# Shaping a minibinder against a Streptomyces thioredoxin

A tryptophan, its broad ring just ahead of the cysteine pair typical of thioredoxins, marks this site on the target, a thioredoxin family protein from Streptomyces.

Target sequence: MQFWAPWCGPCTRVTPIVEEVAAERAGVLDVVKINVDEEPGLADRHGVSSIPAFVVYADGAAVKAWTGAVPQPLLERNLGPFLR

Starting binder, 75 residues: HYFDLTIRFDEKKDRYIIDVLVDGIDNVFFVKKKNLHLLESHLRKELSRRVARNVLRAVRRVYGKKGIHRYRLPQ

Here is the predicted structure of the unmutated complex.
Amino acid sequence: MQFWAPWCGPCTRVTPIVEEVAAERAGVLDVVKINVDEEPGLADRHGVSSIPAFVVYADGAAVKAWTGAVPQPLLERNLGPFLR
Amino acid sequence: HYFDLTIRFDEKKDRYIIDVLVDGIDNVFFVKKKNLHLLESHLRKELSRRVARNVLRAVRRVYGKKGIHRYRLPQ
């Protein structure tokens, strides 16, 4: 799950990187994008106060979360345990 | 060590958009003007005490001003 907005430059820049990483692991990672202006209730329930914000779900449970447009090596490190 | 800060006010949504780039990690905070008293707690979740205080000081300085305000501040 990725929280974002059209006015968030870092969000727009990180999205293709996340999608590329997910595409390299086809069938393992699905990316769901949540626009915080369109889904403010969902953002509030997740405690989102800055974007981009990421939550990894496995079997319906949140197993990892982080915020910010991090460099690609750190992004892959955060995702890596769940892409194997 | 320094960090980059950009502050702008979105008049249509009556909110501040605050872009904080620290150590290569870019976080964009958003807070309605009426909820500005909550900004410190939001910043402290993601940022060090010093960085959060410097961001708050800058936001207070630009309160009520238009345009995009850019800063390079010490950590």

The binder's third strand forms backbone hydrogen bonds with target I51 and A69, flanked by its second strand and first helix. All structures and binding effects here are computed, not measured, and could be mistaken.

Each trial makes substitutions in the current lead, the best binder so far, and is compared with it.

## The third strand and its neighbors

Trial 1 combines R15->L, F29->K, F30->Y and E46->S. Binder R15 and F30 touch target W7, F29 meets target S50, and E46 hydrogen-bonds to target T67. How would this variant fare against the starting design?

Prediction: Likely worse. K29 and Y30 gain hydrogen bonds to target S50 and S49, respectively, but the salt bridge from position 15 to target D37 disappears, and S46 has no stable contact. These losses may outweigh the gains.

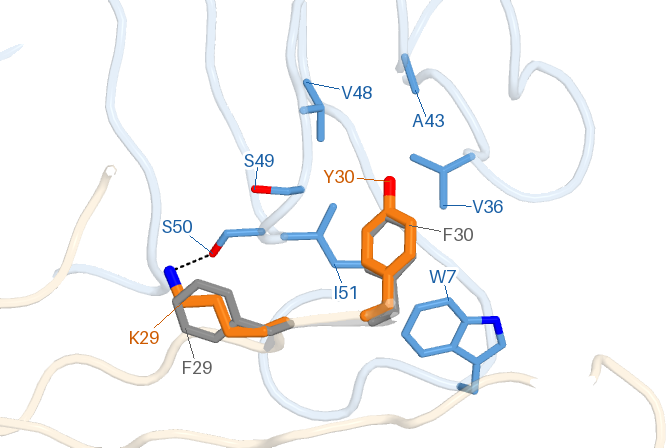
F30->Y and F29->K near target W7, S49 and S50, with old side chains gray, new ones orange and target residues blue. Dashes in these pictures mark polar contacts in a single prediction; a bond that most other predictions lack is treated as absent in the text.

Trial 2 makes D26->L, replacing an aspartate that touches target P10 and forms a salt bridge with target R13. Is binding weaker or stronger?

Prediction: Weaker. Leucine keeps the P10 contact and the backbone bond to target A69 but loses the bridge. The cause could be its nonpolar bulk as well as the missing charge.

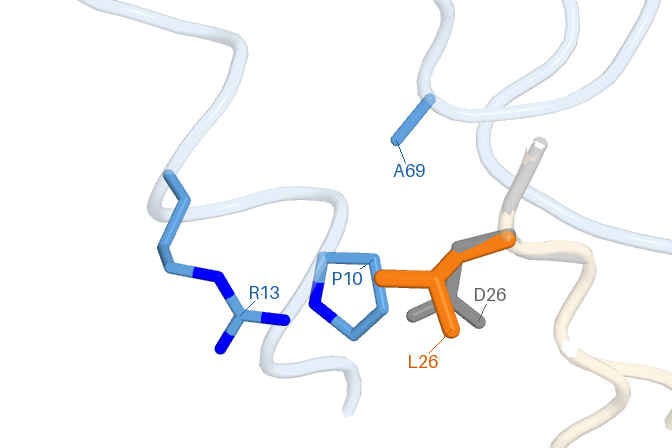
D26->L beside target P10, R13 and A69.

Trial 3 makes E46->D, shortening the helix residue bonded to target T67. Would binding be unaffected?

Prediction: No, it would rise, and this becomes the current lead. D46 hydrogen-bonds to both target S50 and T67, while binder K45 reaches the backbone of target G47. The shorter side chain probably places its carboxylate better between the hydroxyls.

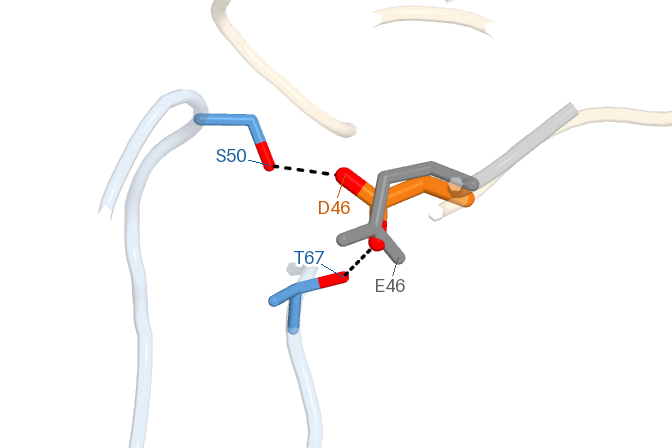
E46->D beside target S50 and T67.

Trial 4 combines R15->F, N27->Y, F29->D and F30->Y. Binder R15 and F30 lie against target W7, F29 touches target S50, and N27 bonds to target S50 and T67. Does complementarity improve?

Prediction: No, binding worsens greatly. The bridge to target D37 goes, as do the hydrogen bonds from positions 27 and 46 to target S50, although D29 supplies one. Disrupted polar contacts are a plausible cause, with no single substitution isolated.

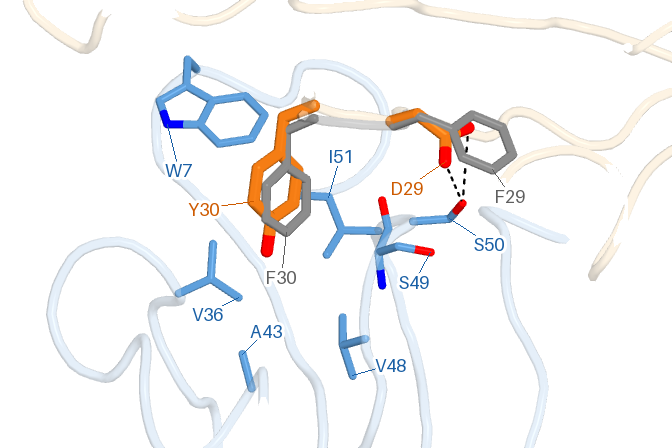
F30->Y and F29->D near target W7, V36, S50 and I51.

Trial 5 makes N27->R, replacing the asparagine bonded to target S50 and T67. What does this do to the interaction?

Prediction: Nothing notable, so the lead retains N27. Arginine gives up the S50 bond, keeps one to T67 and lies along target T67 and G68, apparently an even trade.

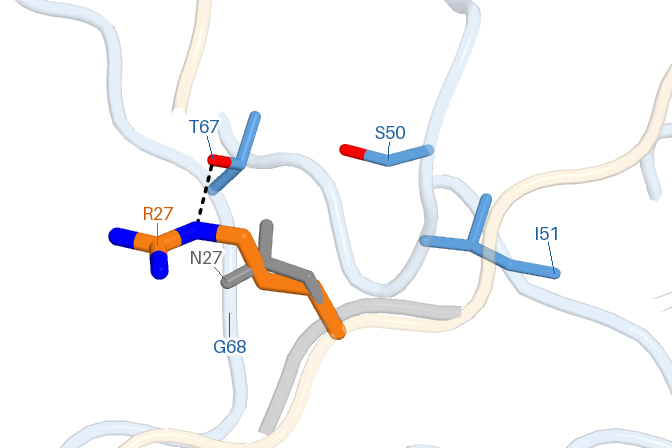
N27->R near target S50, T67 and G68.

## The flanks of the strand

Trial 6 pairs I17->R with F29->L. Binder I17, on the second strand, rests against target W7, and F29 against target S50. How would this compare with the current lead?

Prediction: Likely far worse. No reliable bound arrangement emerges, so the new contacts are unknown. A charge replacing the hydrophobic contact with W7 may contribute.

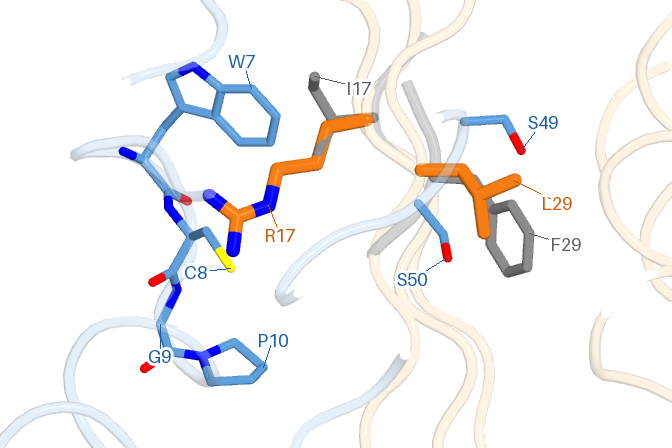
I17->R and F29->L, overlaid on the earlier design's pose, near target W7 and S50.

Trial 7 pairs I25->V with D46->E. Binder I25 covers target G68 and V70, and D46 bonds to target S50 and T67. Weaker or stronger?

Prediction: Weaker. Valine retains both partners, but glutamate loses the S50 bond. Undoing trial 3 could explain the drop, leaving valine's effect uncertain.

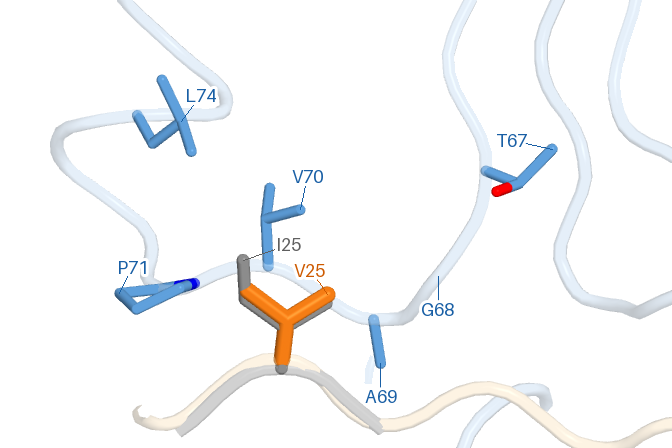
I25->V beside target G68 and V70.

Trial 8 makes K45->R, replacing the helix lysine bonded to the backbone of target G47. Is it true that binding would be unaffected?

Prediction: Yes, essentially, and K45 stays. Arginine preserves that bond and adds one to target S49. The extra bond may merely offset the cost of displacing water and ordering a long side chain.

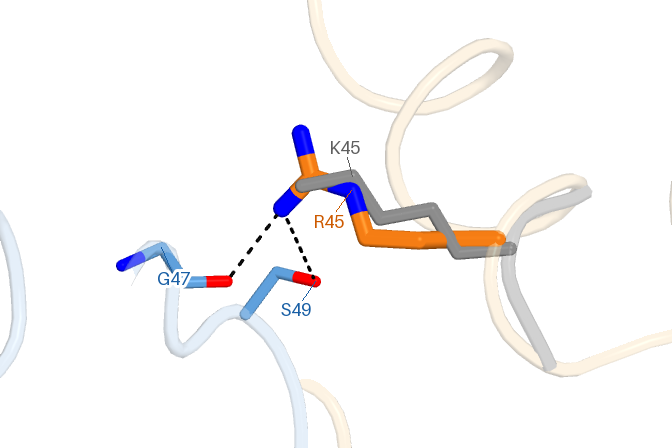
K45->R beside target G47 and S49.

## Around the target's tryptophan and proline

Trial 9 pairs D26->W with V28->Q. Binder D26 meets target P10 and R13, while V28 nestles against target W7, C8 and P10. Does the fit improve?

Prediction: No, binding worsens sharply, and the binder cannot be placed with confidence. Tryptophan may be too large, or glutamine too polar for this hydrophobic patch.

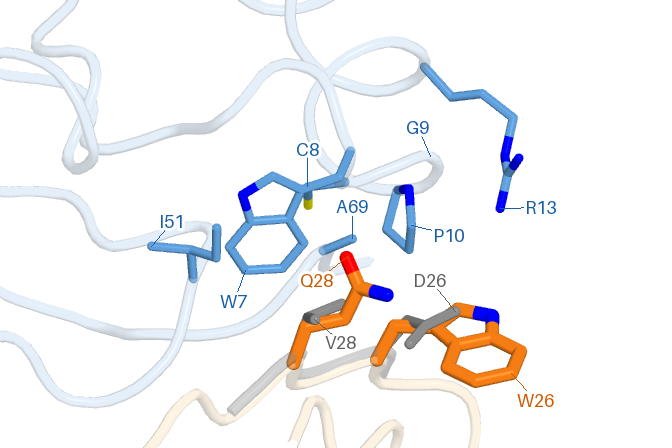
V28->Q and D26->W near target W7, C8, P10 and R13.

Trial 10 combines R15->K, D19->M, V28->A and D46->E. Binder R15 pairs with target D37, D19 grazes target P10, V28 covers target W7, C8 and P10, and D46 bonds to target S50 and T67. What happens to the interaction?

Prediction: It loosens greatly. Lysine preserves the salt bridge, but methionine finds no lasting partner, alanine keeps only the backbone bond to target I51, and glutamate loses S50. Several losses probably add up.

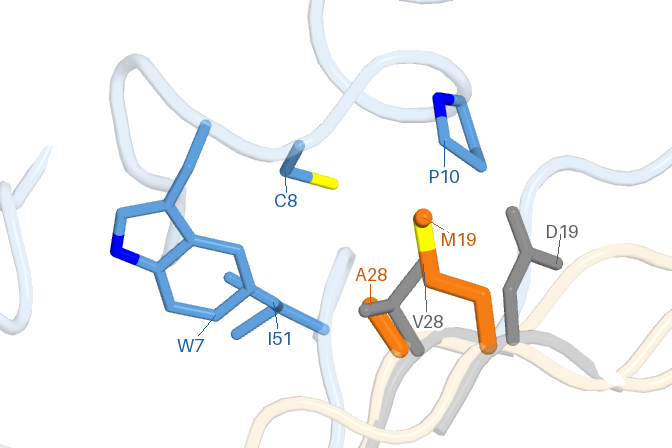
V28->A and D19->M near target W7, C8, P10 and I51.

Trial 11 pairs N27->S with F30->V. Binder N27 bonds to target S50 and T67, and F30 spans target W7, V36 and S49 through I51. How would the variant fare against the current lead?

Prediction: Likely far worse. Serine only brushes the target, and valine reaches W7 alone. Both seem too short to replace the old contacts, though their effects cannot be separated.

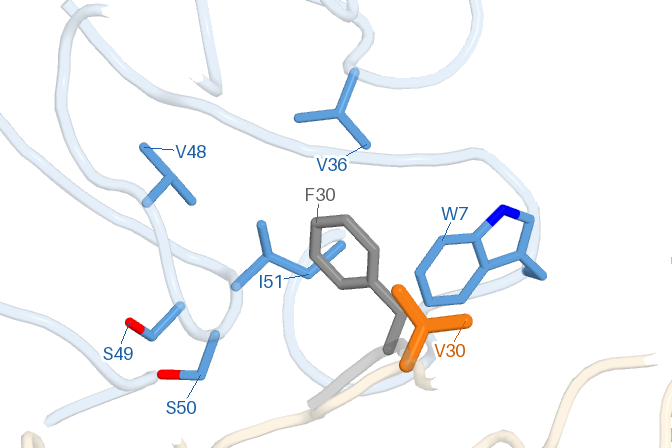
F30->V near target W7, V36 and I51.

Trial 12 makes F29->L alone, replacing the ring against target S50. Does binding get weaker or stronger?

Prediction: Weaker. Leucine still touches S50, but binder F30 no longer does. The flat ring may help seat this stretch of strand.

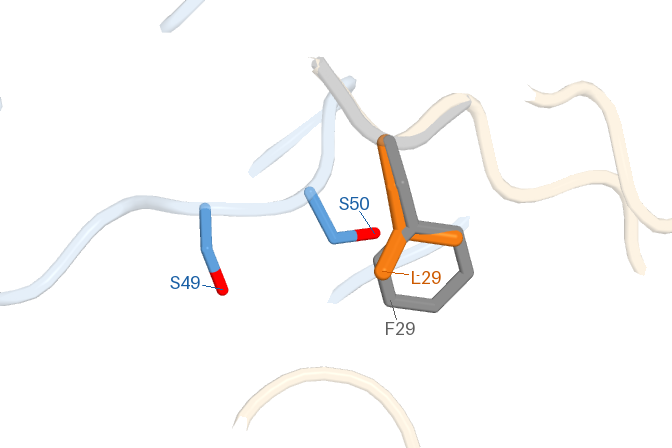
F29->L beside target S49 and S50.

Trial 13 combines K13->Y, R15->S, F30->I and K45->I. Binder K13, in a loop, skims target D37, R15 bridges to D37, F30 meets target W7 and V36, and K45 bonds to target G47. Would binding stay the same?

Prediction: No, it would drop steeply. Without a dependable model of the complex, contacts cannot explain the result, though smaller side chains around W7 may play a part.

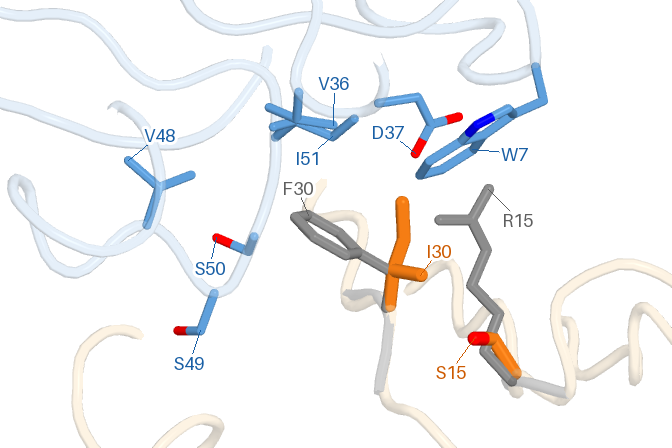
F30->I and R15->S, overlaid on the earlier design's pose, near target W7, V36 and D37.

Trial 14 pairs D19->E with V28->A. Binder D19 hardly reaches target P10, while V28 contacts target W7, C8 and P10. Is complementarity better?

Prediction: No, binding worsens. Glutamate gains packing against P10 and a salt bridge to target R13, but alanine loses valine's hydrophobic contacts. The new bridge apparently cannot compensate.

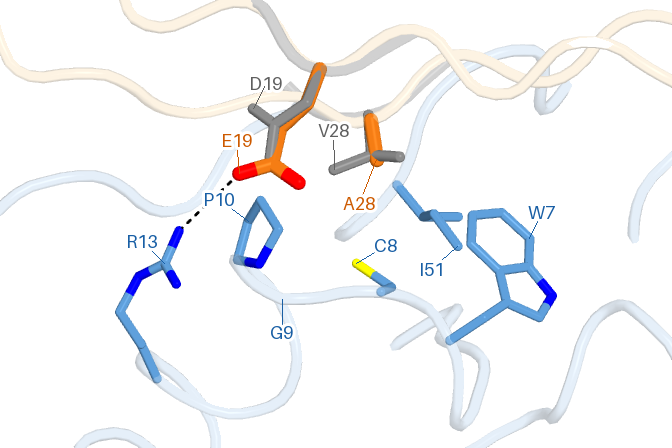
V28->A and D19->E near target W7, P10 and R13.

## The strand's edge and the supporting fold

Trial 15 pairs D26->G with N27->R. Binder D26 contacts target P10, R13 and A69, and N27 bonds to target S50 and T67. What does the pair do to the interaction?

Prediction: It tightens it, and both substitutions join the current lead. Glycine keeps only the backbone bond to A69, while arginine lies along target T67 and G68, bonding to both the side chain and backbone of T67. Since N27->R alone changes little, glycine's flexibility may let arginine settle better. The bridge to target R13 appears dispensable in this pairing.

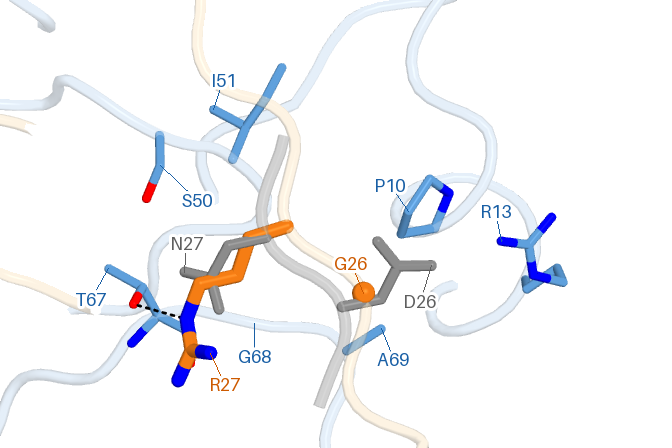
N27->R and D26->G near target R13, T67, G68 and A69.

Trial 16 combines H1->G and D23->G in loops, V31->I in the third strand and E40->D in the first helix. None of the old residues consistently touches the target. How would this fare against the current lead?

Prediction: Likely better, and all four are kept. The new residues also lack stable target contacts, although binder F30 gains packing against target S49. The contacts do not clearly explain the improvement.

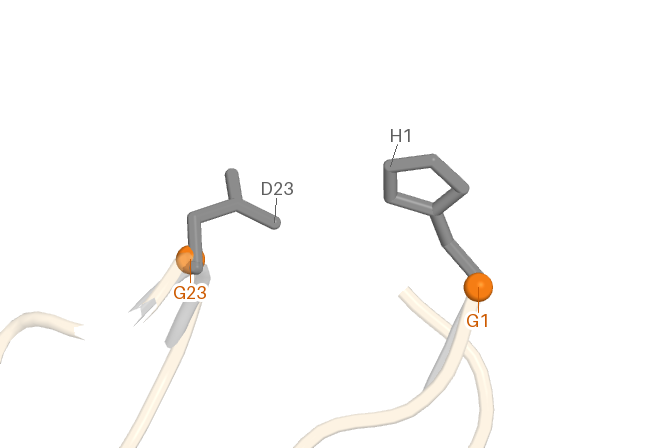
H1->G and D23->G, with no target residue close enough to draw.

## The whole interface

Trial 16 gives the best design, predicted to bind far better than the start. It carries H1->G, D23->G, D26->G, N27->R, V31->I, E40->D and E46->D.

Final binder: GYFDLTIRFDEKKDRYIIDVLVGGIGRVFFIKKKNLHLLDSHLRKDLSRRVARNVLRAVRRVYGKKGIHRYRLPQ

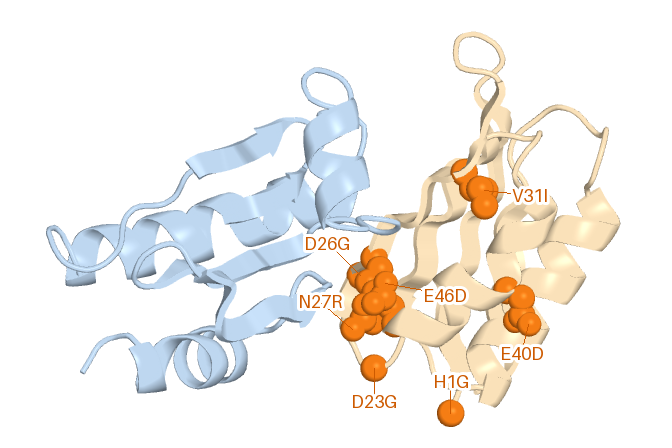
The final complex, with the target pale blue, the binder pale orange and side chains differing from the start as orange spheres.

The predictions favor a binder strand whose backbone bonds to target S49, I51 and A69. Around target W7, they favor hydrophobic binder I17, V28 and F30, with positively charged R15 reaching target D37. Aromatic F29 rests on target S50, and nonpolar I25 covers target V70. Support for several of these comes only from combined substitutions.

On the polar side, they favor short, acidic D46 between target S50 and T67, flexible G26 paired with long R27, and either lysine or arginine at binder position 45. They argue against bulk at binder position 26, smaller side chains at 28 or 30, leucine at 29, and probably polar replacements at 17 or 28.